# Changing a minibinder against a PHB depolymerase family esterase

The starting design is a 63-residue minibinder that pairs its first strand with a strand of the target and lays its first helix across a largely hydrophobic surface. The target is a PHB depolymerase family esterase from Bradyrhizobium sp. All structures and binding outcomes here are computed, and none has been measured.

Target sequence: MELPVSLAENVDYLKRLRELSGFAGFGERARTLRPPRSPLKETEQFGANPGELKMLSYVPTNRQPSPALVVVLHGCGQTAAGYDLGAGWSTLARHYGFALLMPEQTRANNVSTCFNWFRPDDVARDHGEAGSIRQMIARMVADYHIDKRRIFITGLSAGGAMTAAMLANYPELFAAGAIIAGLPFGVA

Starting binder: MIVLIFETTNVEEIINNVLPALVEYALDEEDKEEALKKLEKAVKKVKEDSDDDDSVEAEIIRI

Co-folded model of the target and the binder:
Amino acid sequence: MELPVSLAENVDYLKRLRELSGFAGFGERARTLRPPRSPLKETEQFGANPGELKMLSYVPTNRQPSPALVVVLHGCGQTAAGYDLGAGWSTLARHYGFALLMPEQTRANNVSTCFNWFRPDDVARDHGEAGSIRQMIARMVADYHIDKRRIFITGLSAGGAMTAAMLANYPELFAAGAIIAGLPFGVA
Amino acid sequence: MIVLIFETTNVEEIINNVLPALVEYALDEEDKEEALKKLEKAVKKVKEDSDDDDSVEAEIIRI
Repeated sequence: MELPVSLAENVDYLKRLRELSGFAGFGERARTLRPPRSPLKETEQFGANPGELKMLSYVPTNRQPSPALVVVLHGCGQTAAGYDLGAGWSTLARHYGFALLMPEQTRANNVSTCFNWFRPDDVARDHGEAGSIRQMIARMVADYHIDKRRIFITGLSAGGAMTAAMLANYPELFAAGAIIAGLPFGVA
Repeated sequence: MIVLIFETTNVEEIINNVLPALVEYALDEEDKEEALKKLEKAVKKVKEDSDDDDSVEAEIIRI
């Protein structure tokens, strides 16, 4: 099985954008002197984890008995907690009662903390980073009784490229997806 | 399955205006067609509201 050509072309474009993953407009809101903290928690064991990713999640207490799952992939230069705070993902999860899964890249795998969307071993079905994300989803389904008809995925920049790979590899898994290929803000 | 693809200089606009509508689409089990129309409207609004200096290309793909 091979990935669609159009997804690969989008992935190449997102690689060019990875240097801009720290989009400054999302970092901070007006706050007290105490820095905000993301409510994400880490699950250290969730499967073989062939891509050696971290599994961060937030599941609100006001959730439905069989909640939806939203998988969110950060961009280069980000952490799961940083993207959560900048975009408000855990706030959305609390408001709407869905489970939130935010896989996190490590510097050991990629010095810029980009998902390795350009590596065939990381984007092939059940291998590498794609395989790790699939295992995280299975763990969330088991732990929180996720409604399998309502699993969604989105990603920013390099995370958008990995989102494309996940949608191509697991079309049976996702009900919808959003690929966000941010362009540089204020580039001169 | 639907897939939204954005190429934009204004990621915050997508997050504030489209991702909530995507979540509402995901959660709306009663009338998916109406929820989809709301999502399409949110996408269209982001495209129309972009400043001259901002670029938003957006595409909704059915698979």

Binder residues I2, L4 and F6 form backbone hydrogen bonds with target G177, I179 and A181. Each design below changes binder residues in the best design so far.

## Design 1: I15->V

Helix residue I15 rests on target A87. What does a shorter side chain do?

Result: Predicted affinity decreases, and the starting design stays. No reliable pose emerges to explain why.

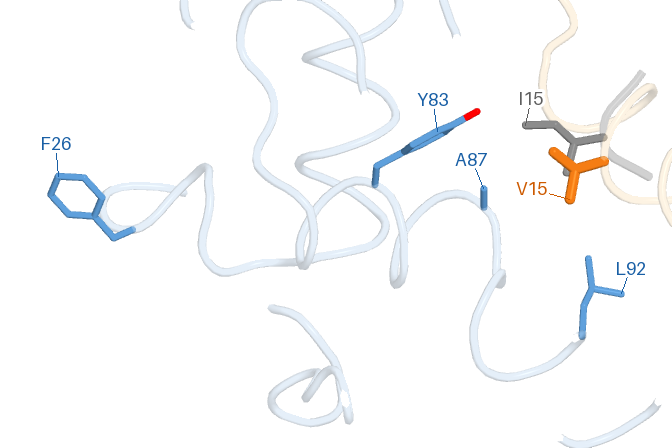
I15->V near target Y83, A87 and L92, with the old side chain gray, the new one orange and target residues blue. Each close-up shows one of several predicted models, with close polar atoms joined by dashes; the text counts only contacts that most of the models share.

## Design 2: L4->N, I14->M, I15->R, E24->D

Strand residue L4 touches target A178, while helix residues I14, I15 and E24 meet target I180, A87 and Y96. How does a more polar set fare?

Result: It scores below the start and is dropped. Its placement is uncertain, but asparagine and arginine may suit these nonpolar contacts poorly.

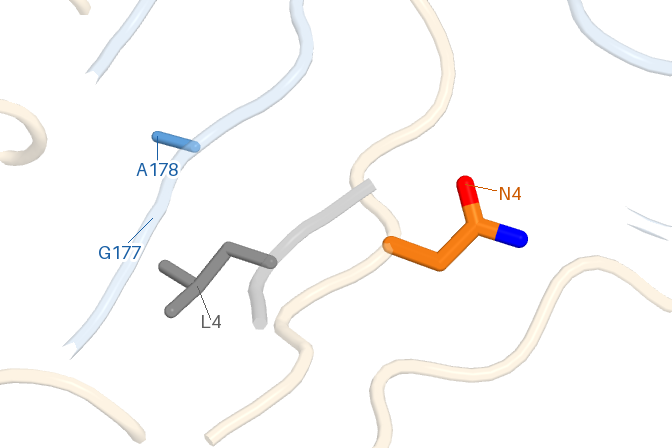
L4->N beside target G177 and A178, overlaid on the earlier pose.

## Design 3: I5->F, E7->D, L19->V, E24->D

Binder I5, E7, L19 and E24 touch target I179, Y13, W89 and Y96, respectively. What if the first grows and the others shorten?

Result: The combination is computed to be unfavorable and is set aside. Shorter side chains might miss their partners, though there is no dependable pose to check.

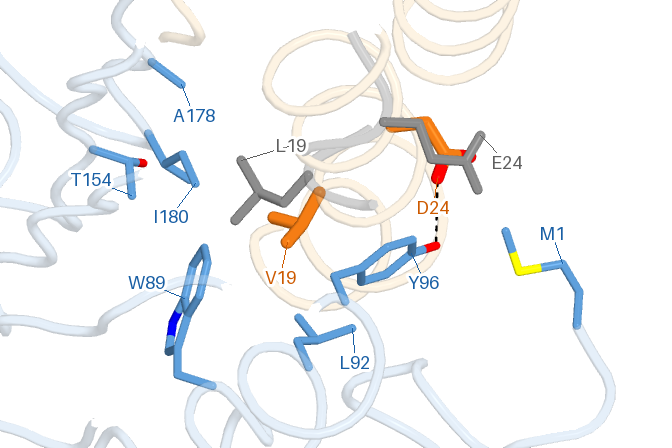
L19->V and E24->D near target W89, L92 and Y96.

## Design 4: L4->M, I5->K, T9->Q, L19->Q

Binder L4 and I5 contact target A178 and I179, loop residue T9 meets target L183, and L19 meets target W89. What do flexible, mostly polar replacements do?

Result: Predicted affinity is about level, so nothing is kept. In a shifted pose, Q19 hydrogen-bonds to target W89 and the A87 backbone, perhaps offsetting packing lost at binder positions 4 and 9.

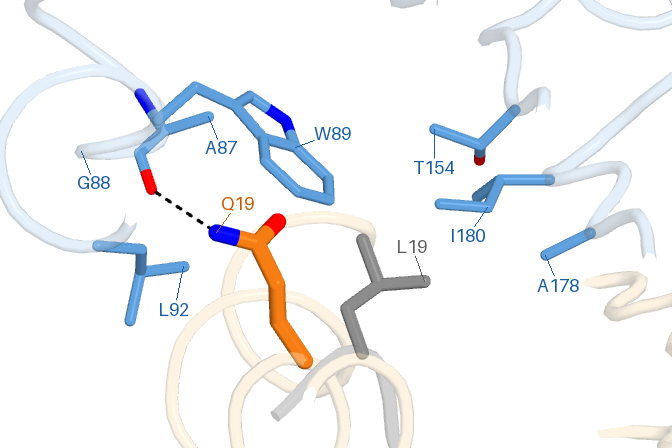
L19->Q among target A87, W89 and L92.

## Design 5: T8->S, I15->V, V23->I, L27->S

Loop residue T8 makes backbone hydrogen bonds with target A181 and L183. On the helix, I15 touches target A87, V23 target Y96 and F98, and L27 target Y96. How does this reshaping fare?

Result: Predicted affinity increases, making this the best design so far. The pose shifts: V15 meets target W89, I23 target F98 and F152, and S27 target R150, while S8 loses the backbone bonds. The helix may seat better, but no single change can be credited, and I15->V alone scores below the start.

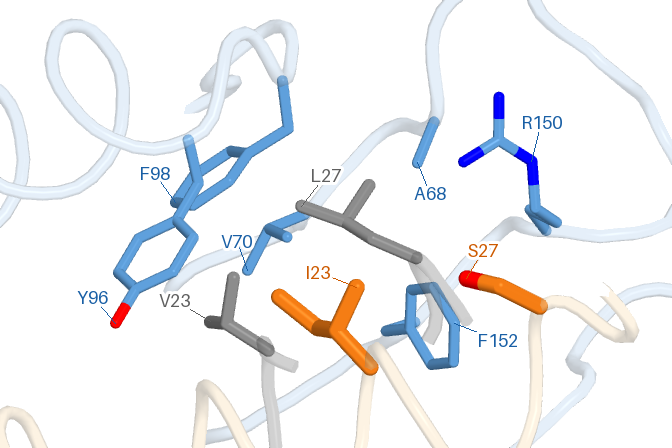
V23->I and L27->S near target Y96, F98, R150 and F152.

## Design 6: V11->R, I14->L, L22->S, I23->V

Along the helix, V11 touches target Y83 and L156, I14 target I180, L22 target A176, and I23 target F98 and F152. What happens when this face becomes partly polar?

Result: Predicted affinity decreases sharply, and the changes are discarded. The binder cannot be placed reliably, possibly because burying arginine and serine here is costly.

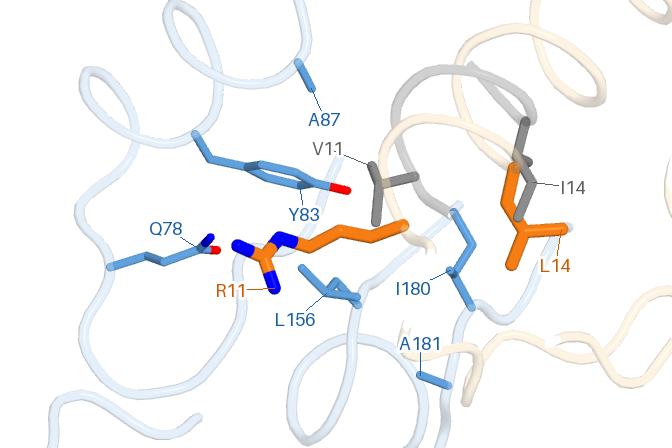
V11->R and I14->L near target Y83, L156 and I180, overlaid on the earlier pose.

## Design 7: I2->M, V3->N, F6->M, S8->M

Binder I2 and F6 pair with the target strand. V3 touches target L167, F6 covers target I180, and S8 grazes it. How do three methionines and an asparagine compare?

Result: They score far below the best design so far and are dropped. The pose is unresolved; losing branched and aromatic residues may destabilize the binder strand.

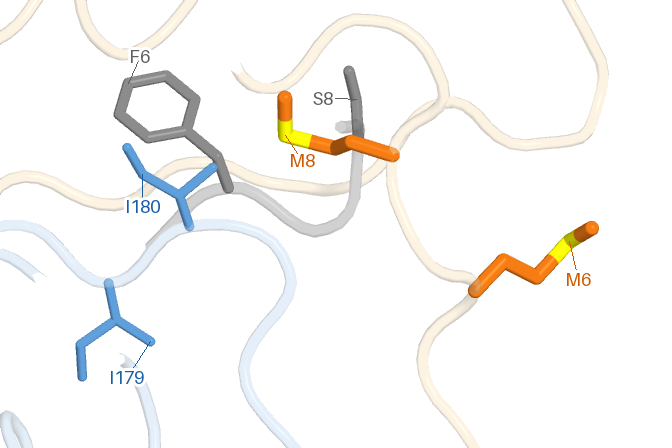
F6->M and S8->M beside target I179 and I180, overlaid on the earlier pose.

## Design 8: I5->V, N16->Q, D28->A

Strand residue I5 brushes target I179, helix residue N16 brushes target L92, and loop residue D28 has no lasting contact. What comes of changing these peripheral positions?

Result: The trio is predicted to boost binding and is carried forward. Q16 hydrogen-bonds to the backbone of target A87 and G88, while V5 and A28 gain no contacts. Glutamine's extra reach is a plausible cause, though it is not tested alone.

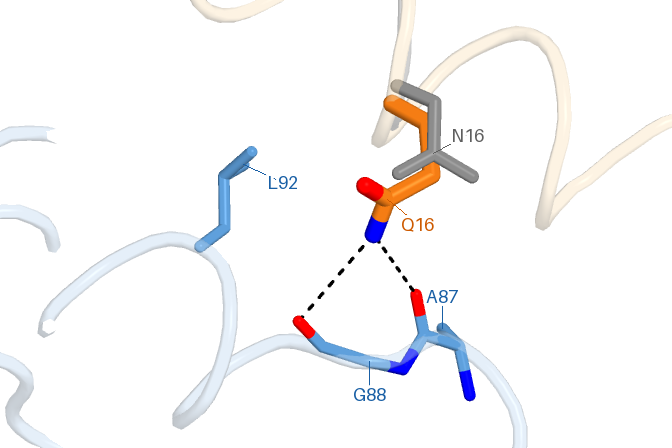
N16->Q beside target A87, G88 and L92.

## Design 9: V5->I, E7->S, E12->W, P20->D

Binder V5, E7 and E12 lightly touch target I179, A181 and the G86/A87 pair, while helix residue P20 sits against target L92 and Y96. What follows from redistributing bulk and charge?

Result: The set is computed to be strongly unfavorable and is rejected. With no trustworthy pose, crowding by tryptophan and a charge on a hydrophobic patch are only possible reasons.

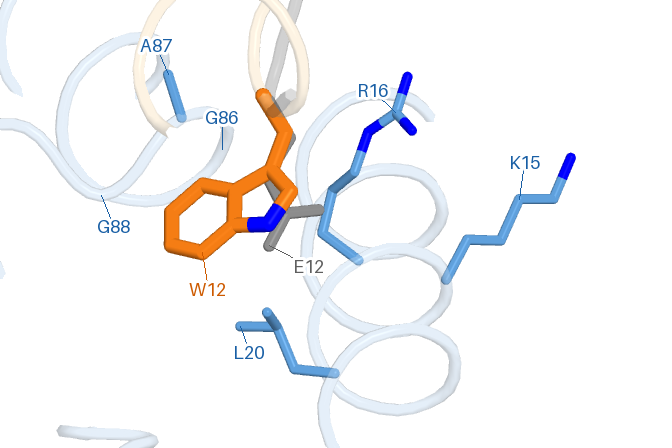
E12->W near target K15, R16, G86 and A87.

## Design 10: V5->A, Q16->R, E29->Y

Binder V5 grazes target I179, Q16 bonds to target A87 and G88, and loop residue E29 forms a salt bridge with target R149. How do their replacements fare?

Result: Predicted affinity decreases steeply, so none is kept. R16 lies against target L14, and Y29 trades the salt bridge for a hydrogen bond and packing. The original polar links may be worth more.

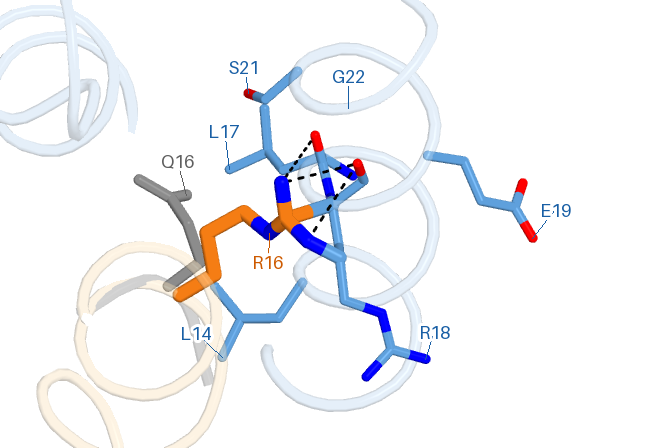
Q16->R near target L14, L17 and R18, with the old binder overlaid on the new pose.

## Design 11: L22->T

Helix residue L22 rests on target A176. What does a smaller, polar residue do here?

Result: This change is predicted to diminish binding greatly, so leucine stays. T22 touches target F152, while binder M1 and V3 lose contacts with target A176 and I179. Leucine's bulk probably helps seat helix and strand together.

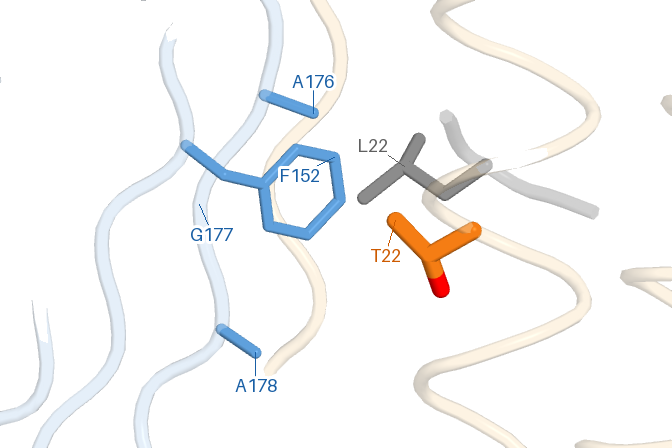
L22->T beside target F152, A176 and G177.

## Design 12: A26->G

Late in the helix, A26 leans on target F152. What happens without its methyl group?

Result: Predicted affinity increases, and glycine joins the best design so far. G26 only skims target R149, F152 and A175, but binder L22 gains contact with target G177. Removing the methyl may let the helix settle closer.

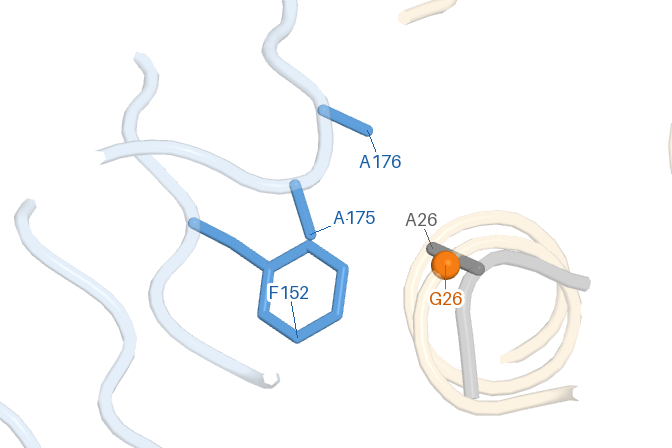
A26->G near target F152, A175 and A176.

## Design 13: F6->G, E7->L, T9->N, Q16->S

Binder F6 pairs with the target strand and covers target I180, E7 and T9 brush target A181, and Q16 bonds to target A87 and G88. What does replacing them do?

Result: The design scores far below the best design so far and is dropped. The pose shifts, and although L7 meets target L183, G6 and S16 lack their predecessors' hydrogen bonds, which likely outweighs that gain.

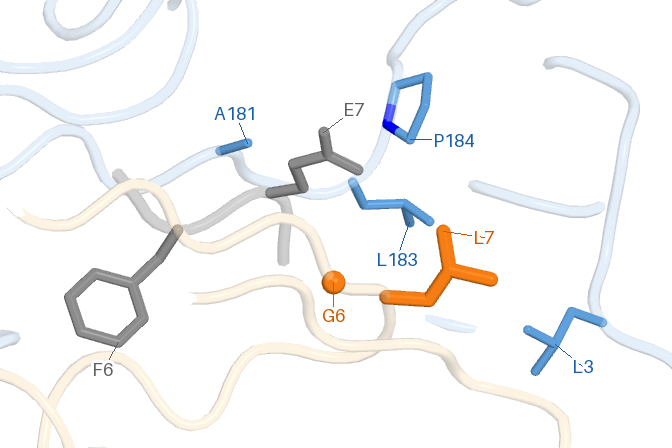
F6->G and E7->L near target A181 and L183, with the old binder overlaid on the new pose.

## Design 14: F6->M, L22->I, I23->R

Binder F6 covers target I180, L22 meets target A176 and G177, and I23 nestles among target V70, F98 and F152. How do new shapes and a charge fare?

Result: They are computed to be highly unfavorable and are not retained. M6 keeps the backbone bonds but loses the packing, and I22 makes only glancing contacts. R23 lies among aromatic rings, where its charge may be poorly solvated.

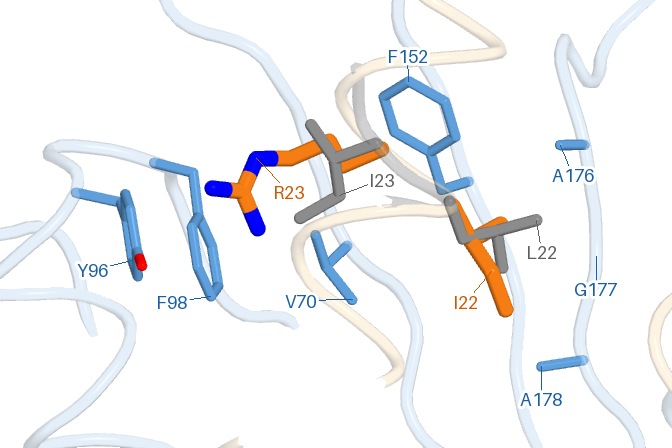
I23->R and L22->I near target F98, F152 and A176, with the old binder overlaid on the new pose.

## Design 15: M1->R

At the strand's tip, M1 touches target L167, F174, A175 and A176. What does arginine do there?

Result: Predicted affinity hardly moves, and methionine stays. R1 hydrogen-bonds to the backbone of target P171 and F174, apparently balancing lost hydrophobic contact.

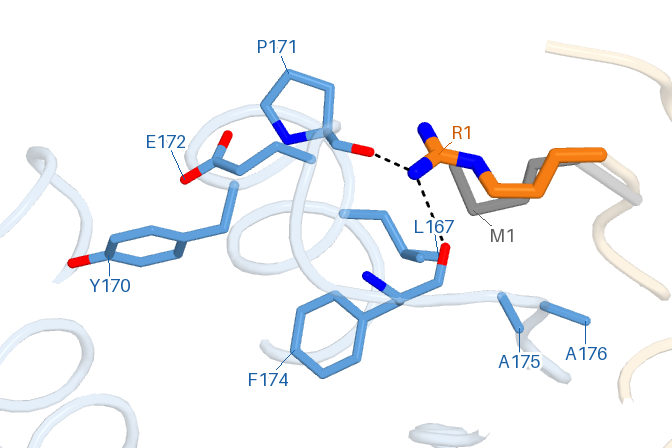
M1->R beside target L167, P171 and F174.

## Design 16: M1->R, L19->M, E29->K

Binder M1 lies by target L167 and F174, L19 touches target W89, and E29 pairs with target R149. How does a set that includes a charge reversal compare?

Result: It scores about even and is not adopted. R1 repeats its backbone bonds, and M19 adds target T154 and A178, possibly offsetting repulsion between K29 and target R149.

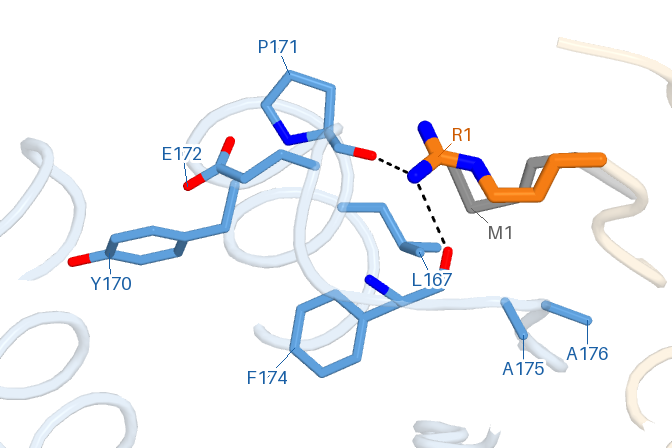
M1->R near target P171, F174 and A175.

## Design 17: K37->E

K37, on the binder's second helix, has no persistent target contact. Does its charge matter?

Result: Predicted affinity is essentially unchanged, and lysine stays. E37 also makes no lasting contact, which probably explains this.

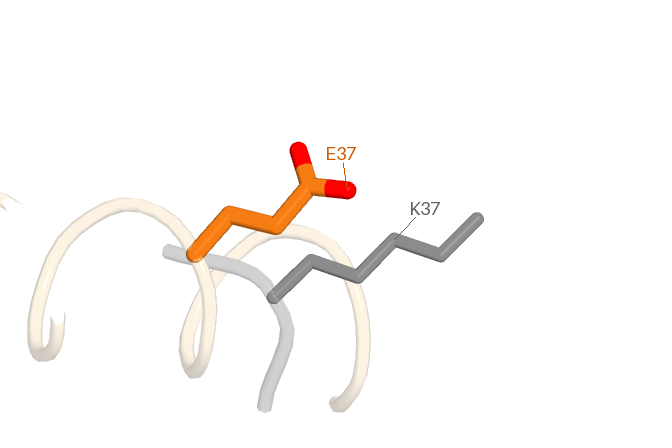
K37->E, with no target residue near enough to draw.

## Design 18: F6->M, E7->H, P20->W

Binder F6 covers target I180, E7 grazes target A181, and P20 meets target L92 and Y96. What follows from relocating aromatic bulk?

Result: The changes are predicted to diminish binding severely and are discarded. No clear pose emerges; losing the F6 ring or crowding position 20 could contribute.

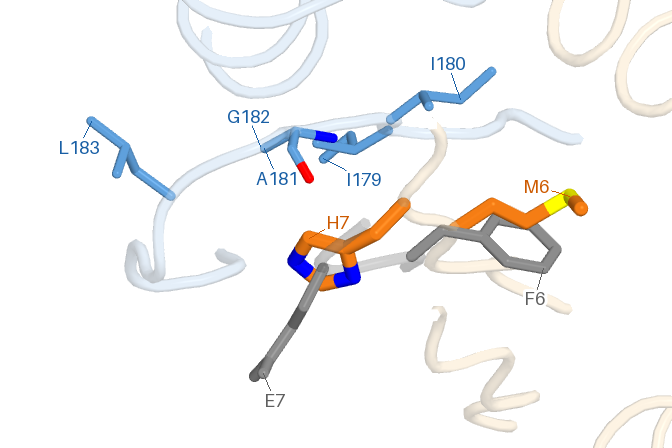
F6->M and E7->H near target I180, A181 and L183, overlaid on the earlier pose.

## The final design and what this target wants

Design 12 is the overall best: MIVLVFESTNVEEIVQNVLPALIEYGSAEEDKEEALKKLEKAVKKVKEDSDDDDSVEAEIIRI

It carries I5->V, T8->S, I15->V, N16->Q, V23->I, A26->G, L27->S and D28->A. Its interface is confidently modelled, and its predicted affinity is far above the start.

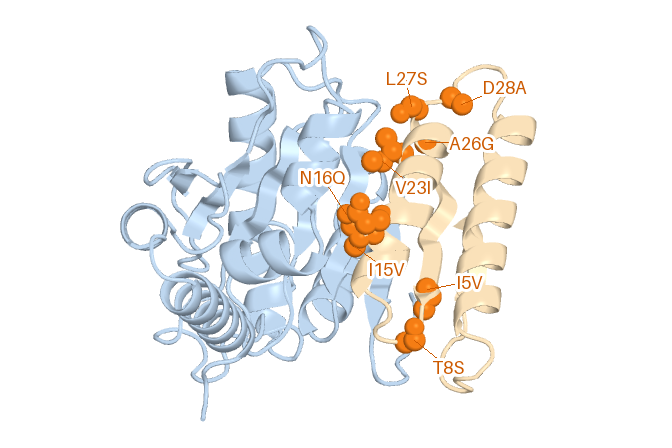
The final complex, with the target pale blue, the binder pale orange and changed side chains as orange spheres.

The predictions favor a binder strand whose I2, L4 and F6 pair with target G177, I179 and A181, with the F6 ring on target I180. They favor a nonpolar helix face: V11 by target Y83 and L156, I14 on target I180, V15 and L19 on target W89, compact P20 by target L92 and Y96, and I23 among target V70, F98 and F152. At the edges, Q16 reaches the target backbone and E29 pairs with target R149.

Single changes give the clearest predicted preferences: leucine over threonine at binder position 22, glycine over alanine at 26, and latitude at 1 and 37. Grouped changes suggest, less firmly, avoiding charges at 11, 20 and 23, and keeping both F6 and Q16.